Biochemist: The target is the ribonuclease P protein component from Mariniphaga: MDKLFSEGETFLFYPLKVVHTEISFQEPFLAKVGFAVSKKLFKRAVRRNLIKRRMREAYRLNKHLLTPDELSTKKAIFFIYVSKEVLSFKTIEKAMKKSLSSLAESINSVP

The starting design is a 91-residue minibinder: DEDEDDEAETMLLILIAYAVIILILMQSGSSENDKRIEKLFERMKKLFEEYRKISGNNPYIPRLSFLMNKGPSSVKKLFSIFKEIYDREQQ

The two are predicted to dock like this:
């Protein structure tokens, strides 16, 4: 299981599991980002929406870490929350920053 | 038992994520995305095989297996079924 998730298009910075890919330059459009929270772990929609809101805000505040220079870099990114706890915004933001920095490095260091 | 249910749910969410990303790539219309689509689809197939091992007598498995063998053109239907399983298991 971990081998399938850790190769290339997935990685983990707890509590965020990230699935991603780059999109070709021929069809320019902005990055597409999705957020998922387990309904099994968080049966109340208020909790799930709180977590999604925290992930969305952390992304919005830090998406500049992905922002390419003049290259038209486009991404499809899906963030999956894998913690059983409702973690603070600061904890989620810390993981989001690490995730976005890792994604930026992956773009620049493609062999 | 409870660990297997958590693992199955996590796999299902990742399968859904693969399906969504593949659909986004297909909507781009660029042939340069074809290789990425195939790569992601193959990863989704591998994960689906692991999901199948722990899903027991899930009645959706035969249809999912059929669609997986048809290739990336089936991803819209695969997404719909994955989502239906996820929604039902949360009831």
């Amino acid at each position: 299981m971990d081998k399938l998730f850790s190769e290339g298009e997935t990685f983990l910075f707890y509590p965020l599991k990230v699935v991603h890919t780059e999109i070709s330059f021929q069809e320019p459009f902005l990055a597409k980002v999705g957020f998922a929270v387990s309904k099994k772990l968080f049966k109340r929609a208020v909790r799930r929406n709180l977590i999604k809101r925290r992930m969305r805000e952390a992304y919005r505040l830090n998406k500049h870490l992905l922002t390419p220079d003049e290259l038209s870099t486009k991404k499809a990114i899906f963030f999956i929350y894998v913690s059983k706890e409702v973690l603070s915004f600061k904890t989620i933001e810390k993981a989001m920053k690490k995730s976005l920095s890792s994604l930026a490095e992956s773009i620049n260091s493609v062999p | 038992d409870e660990d297997e249910d958590d693992e199955a749910e996590t796999m299902l969410l990742i399968l859904i994520a693969y399906a969504v990303i593949i659909l986004i790539l297909m909507q781009s219309g660029s042939s340069e995305n074809d290789k990425r689509i195939e790569k992601l689809f193959e990863r989704m197939k591998k994960l689906f095989e692991e999901y199948r091992k722990i899903s027991g007598n899930n009645p959706y498995i035969p249809r999912l297996s059929f669609l997986m063998n048809k290739g990336p053109s089936s991803v819209k239907k695969l997404f719909s079924i994955f989502k239906e399983i996820y929604d039902r298991e949360q009831q």

Where do they meet?

Structural biologist: Binder helix 1 lies across target strands bearing Val19, Phe78 and Ile80. Helix 2 faces the target's acidic Glu9 and Glu22, and helix 4 meets its Lys39 and Lys40 loop. These structures and outcomes are all predictions, with no measured affinities behind them.

Biochemist: Imagine a version differing only by Y86F. How would its affinity compare?

Structural biologist: Comparable, by prediction. In helix 4, phenylalanine still rests against target Lys39 but loses tyrosine's hydrogen bond to that backbone, while binder Arg43 gains a salt bridge to target Glu7. The hydroxyl seems dispensable here. The start remains the parent sequence, our best so far.

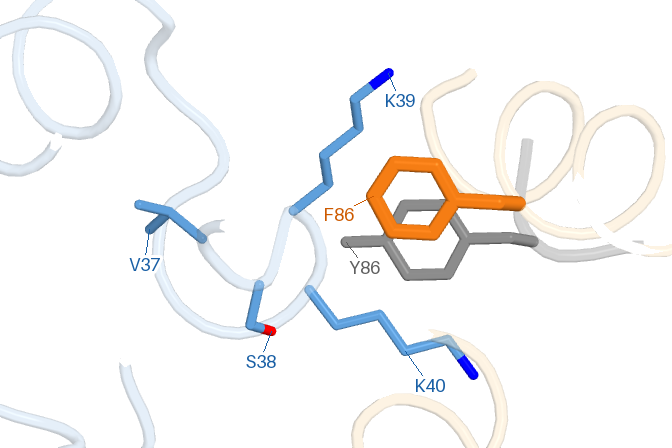
Y86F by target Lys39 and Lys40, with the old side chain gray, the new orange and target residues blue. These views use one predicted model apiece and draw its polar contacts as dashes; the text counts only contacts that most of the models share.

Biochemist: Is E9Q/I14T/I21L/E89Q a weaker or stronger partner?

Structural biologist: Far stronger in the model. In helix 1, Leu21 keeps isoleucine's contacts with target Val19, Thr21 and Ala76 and adds His20. Thr14 trades packing against target Phe5 and Lys17 for a hydrogen bond to Lys17. Gln9 loses a hydrogen bond to the target's Lys40 backbone, while Gln89 in helix 4 newly touches that lysine. Closer fit may explain the gain, though no swap is isolated. This becomes the parent sequence.

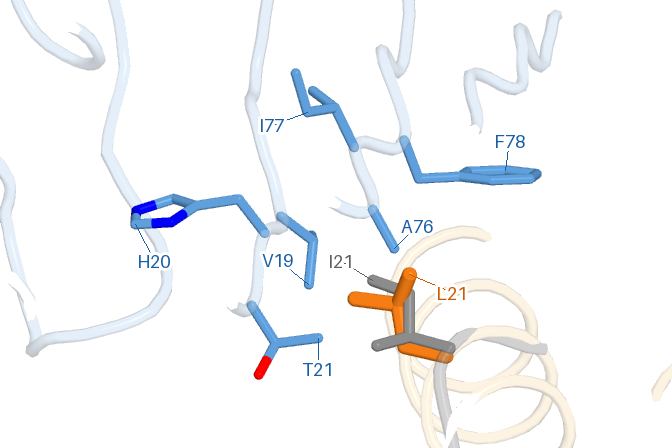
I21L among target Val19, His20, Thr21 and Ala76.

Biochemist: How's binding affected by T10I/Y18F/I24M?

Structural biologist: Very negatively, the prediction says, with no reliable bound arrangement. Along helix 1, Thr10 only grazes target Lys17 and Val82, Tyr18 lies against target Thr10 and Val19, and Ile24 meets target Ile23 and Lys32. Those contacts don't reveal which swap matters. We keep the parent sequence.

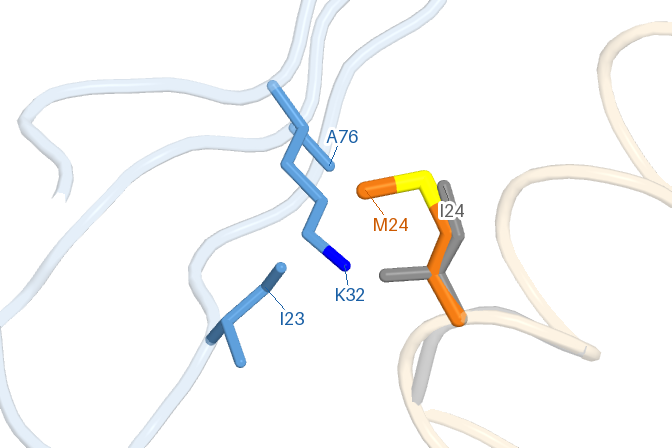
I24M overlaid on the earlier pose, near target Ile23 and Lys32.

Biochemist: Is L13H/K39E/Y86I expected to enhance or reduce affinity?

Structural biologist: Expected to reduce it sharply, and the docking becomes uncertain. Histidine brings polarity where binder Leu13 nestles against target Val37, Ser38 and Ile80. K39E turns a salt bridge with target Glu9 into likely repulsion, and isoleucine cannot reproduce Tyr86's hydrogen bond, now to the target's Val37 backbone. Any could contribute, and none is kept.

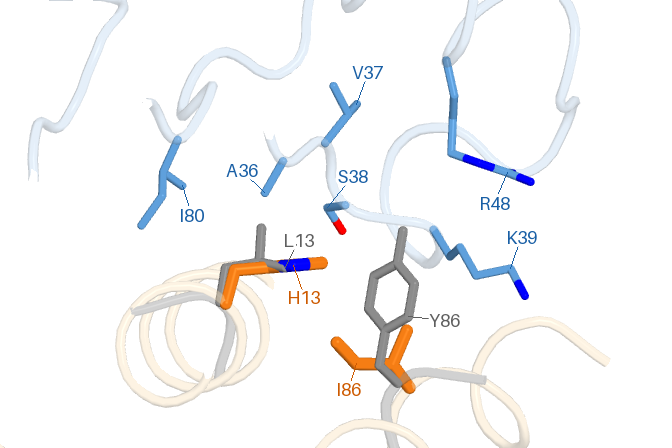
L13H and Y86I overlaid on the earlier pose, near target Val37, Ser38 and Ile80.

Biochemist: How would a version with L13R/S30G/K35R compare?

Structural biologist: Much lower predicted affinity, without a dependable pose. Binder Ser30, in a loop, only brushes target Ser24, and binder Lys35 makes no lasting contact. I therefore suspect Arg13, which would push a charge toward target Val37 and Ile80. The parent sequence stands.

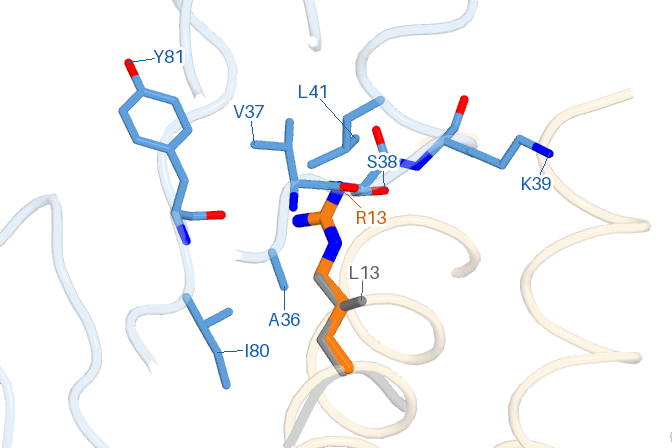
L13R overlaid on the earlier pose, near target Val37 and Ile80.

Biochemist: Is L13P/E32D/R36L/Y86N weaker or stronger?

Structural biologist: Far weaker, it appears, as the model finds no convincing complex. Proline could distort helix 1. In helix 2, aspartate shortens Glu32's reach toward target Ser24, and leucine forfeits Arg36's salt bridge with target Glu22. Asn86 lacks the ring that lies along target Ser38 and Lys39. We drop them all.

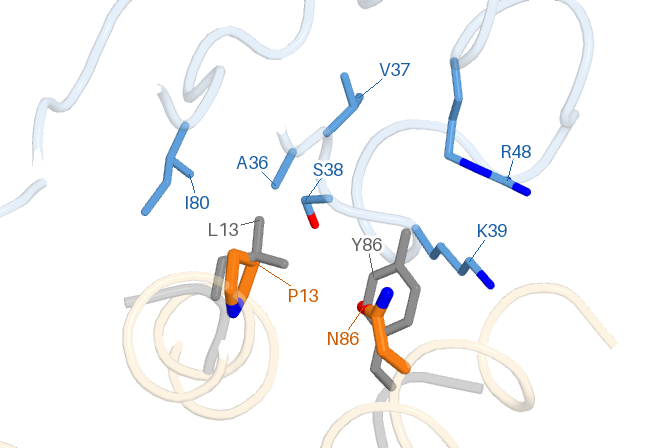
L13P and Y86N near target Val37, Ser38, Lys39 and Ile80.

Biochemist: How's binding affected by L21G/R36F/D87E?

Structural biologist: It is predicted to suffer badly, with no trustworthy placement. Glycine removes the side chain covering target Val19 and Ala76, and phenylalanine cannot pair with target Glu22. Glu87 retains the charge that pairs with target Lys39, so it seems the mildest swap. The parent sequence is unchanged.

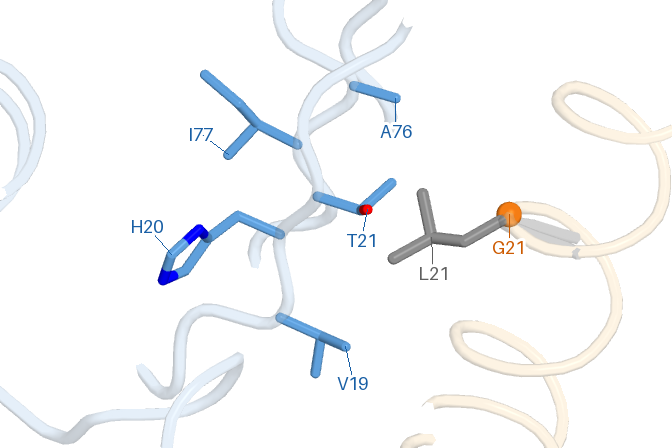
L21G overlaid on the earlier pose, near target Val19, Thr21 and Ala76.

Biochemist: Should D5E/D6Y/V20S enhance or reduce affinity?

Structural biologist: It is expected to enhance it. In helix 1, Tyr6 gives up aspartate's salt bridge with target Lys84 but spreads across Leu41, Val82 and Lys84, hydrogen bonding to Val82's backbone. The longer Glu5 keeps its salt bridge to target Lys40 and adds packing. Ser20 settles against target Phe78, which valine hardly reached. Broader contact plausibly outweighs the losses, including binder Gln9's bond to target Ser38. This is the new parent sequence.

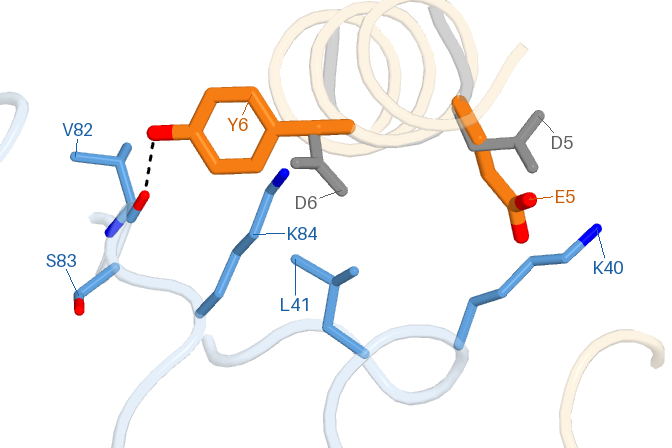
D6Y and D5E beside target Lys40, Leu41, Val82 and Lys84.

Biochemist: Imagine adding L13T/A17D/E32D. How would that compare?

Structural biologist: Computed affinity is far lower, and the pose is unresolved. Asp17 would place a charge where binder alanine fits against hydrophobic target Val19 and Phe78. Thr13 offers target Ile80 less nonpolar surface, and Asp32 may fall short of target Ser24. These are discarded.

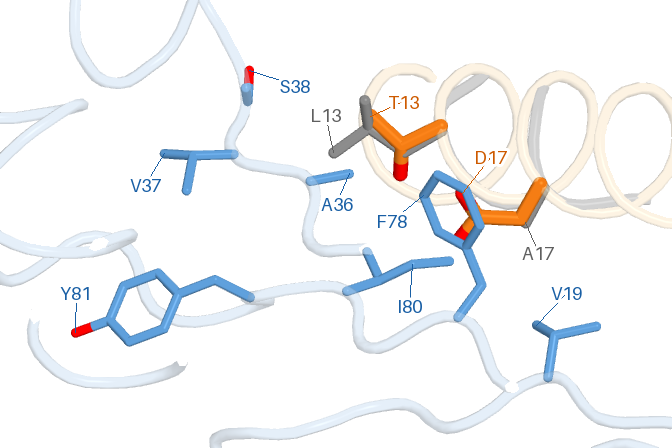
L13T and A17D overlaid on the earlier pose, near target Val19, Phe78 and Ile80.

Biochemist: Is I24M alone weaker or stronger?

Structural biologist: Apparently neither, in the prediction. Flexible methionine exchanges isoleucine's contact with target Lys32 for Ile23 and Phe78, seemingly an even trade. We stay with Ile24.

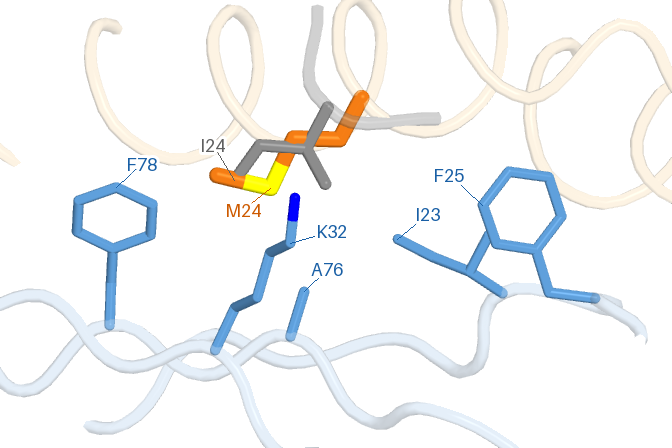
I24M among target Ile23, Lys32 and Phe78.

Biochemist: How's binding affected by E5P/S20T/L40A?

Structural biologist: Very negatively, as modelled. Pro5 loses the salt bridge to target Lys40, and Thr20 scarcely reaches target Phe78. In helix 2, Ala40 abandons leucine's packing against target Glu9 and Thr21, and neighboring binder Lys39 loses its salt bridge to Glu9. Both helices seem to loosen, so the parent sequence stays.

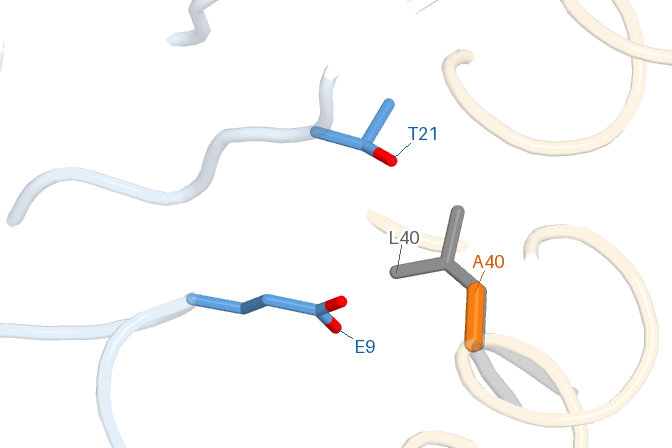
L40A opposite target Glu9 and Thr21.

Biochemist: Is E5R/Y6L/Q9M/R43H expected to be enhancing or reducing?

Structural biologist: Expected to be strongly reducing, with no credible docking. Arg5 would face the like-charged target Lys40, which binder Gln9 also touches. Leu6 removes the ring over target Val82, and mostly neutral His43 is a poor substitute for arginine's salt bridge to target Glu9. Nothing carries forward from this step.

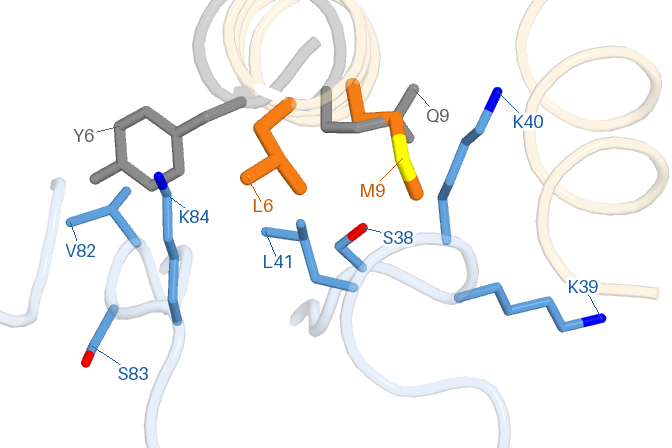
Y6L and Q9M overlaid on the earlier pose, near target Lys40, Leu41 and Val82.

Biochemist: How would a version differing only by T10I compare?

Structural biologist: Higher predicted affinity. Threonine only skims target Lys17 and Val82, whereas isoleucine packs against Val82, a natural hydrophobic match. It joins the parent sequence. With I24M neutral alone, Y18F becomes the suspect in their earlier combination, although the background differed and Y18F is never isolated.

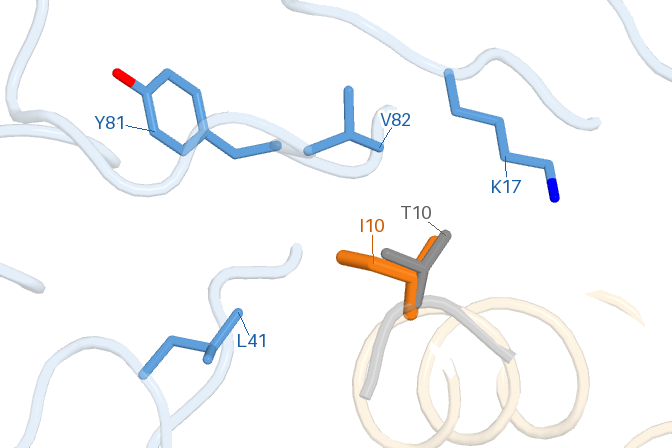
T10I near target Lys17 and Val82.

Biochemist: Is K39R/F79H/S80A a weaker or stronger partner?

Structural biologist: Neither, by prediction. Binder Arg39 preserves lysine's packing and salt bridge with target Glu9, so either positive side chain seems to serve. Binder positions 79 and 80, in helix 4, make no steady contact before or after. We retain the parent sequence.

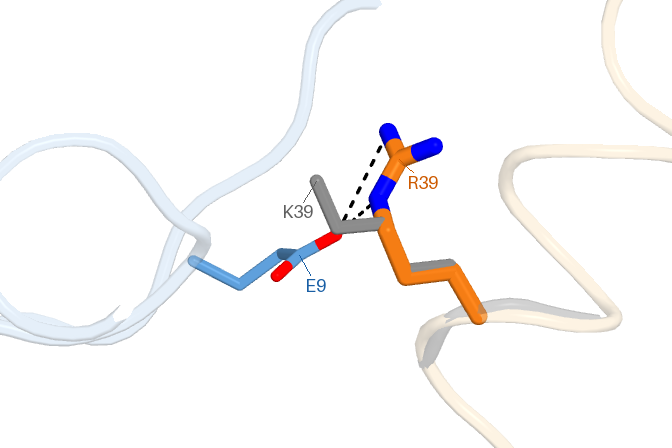
K39R beside target Glu9.

Biochemist: How's binding affected by Y6L alone?

Structural biologist: Predicted binding drops steeply, and no pose is convincing. Leucine probably cannot match tyrosine's coverage of target Leu41, Val82 and Lys84, and it offers neither a hydrogen-bonding side chain nor the original aspartate's salt bridge. Tyr6 stays.

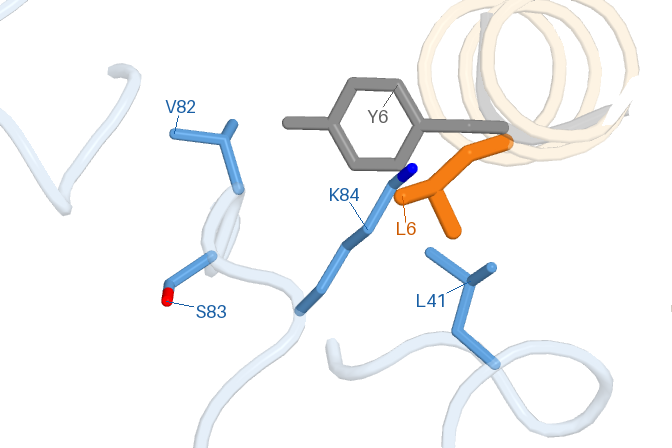
Y6L overlaid on the earlier pose, near target Leu41, Val82 and Lys84.

Biochemist: Should Y6Q/A17G/Q90N enhance or reduce affinity?

Structural biologist: It is expected to reduce it greatly, again leaving the complex uncertain. Gln6 has neither ring nor charge. Gly17 removes the methyl against target Val19 and Phe78 and may weaken helix 1, while Asn90 shortens a side chain touching target Lys39. Blame cannot be separated, and none is adopted.

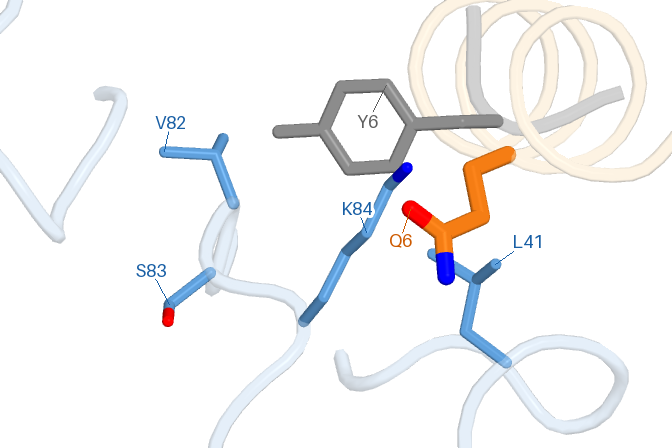
Y6Q overlaid on the earlier pose, near target Leu41, Val82 and Lys84.

Biochemist: Which design comes out best?

Structural biologist: The one carrying D5E/D6Y/E9Q/T10I/I14T/V20S/I21L/E89Q, with a confidently modelled interface and far stronger predicted binding than the start: DEDEEYEAQIMLLTLIAYASLILILMQSGSSENDKRIEKLFERMKKLFEEYRKISGNNPYIPRLSFLMNKGPSSVKKLFSIFKEIYDRQQQ

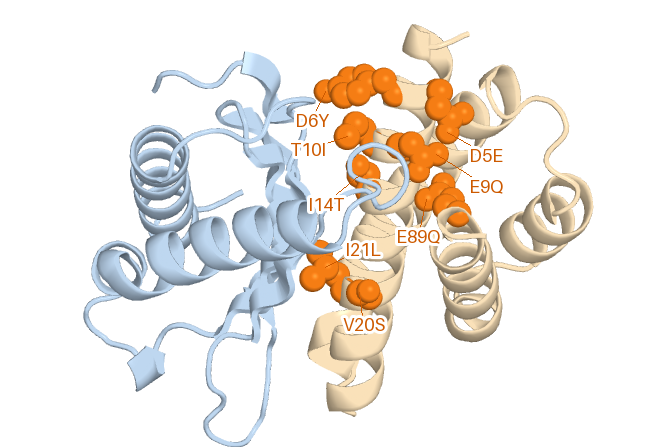
The final complex, with the target pale blue, the binder pale orange and side chains differing from the start as orange spheres.

Biochemist: So what does this target want?

Structural biologist: The predictions favor a closely fitting helix 1. Single swaps support tyrosine at binder position 6 and isoleucine at 10, both against target Val82. Combined swaps suggest leucine at 13 and 21, with small, nonpolar Ala17 between them, covering target Ile80, Phe78 and Val19.

Around that core, they favor complementary charges: binder Glu5 and Asp87 toward target Lys40 and Lys39, and positive side chains at binder 36, 39 and 43 toward the target's glutamates. Binder Leu40 and an aromatic ring at 86 add packing, while position 24 accepts isoleucine or methionine.

The designs predicted to fare worst suggest avoiding leucine at 6, polar residues or proline at 13, charge at 17, reversed salt bridges, and shrinking the side chains that fill the interface.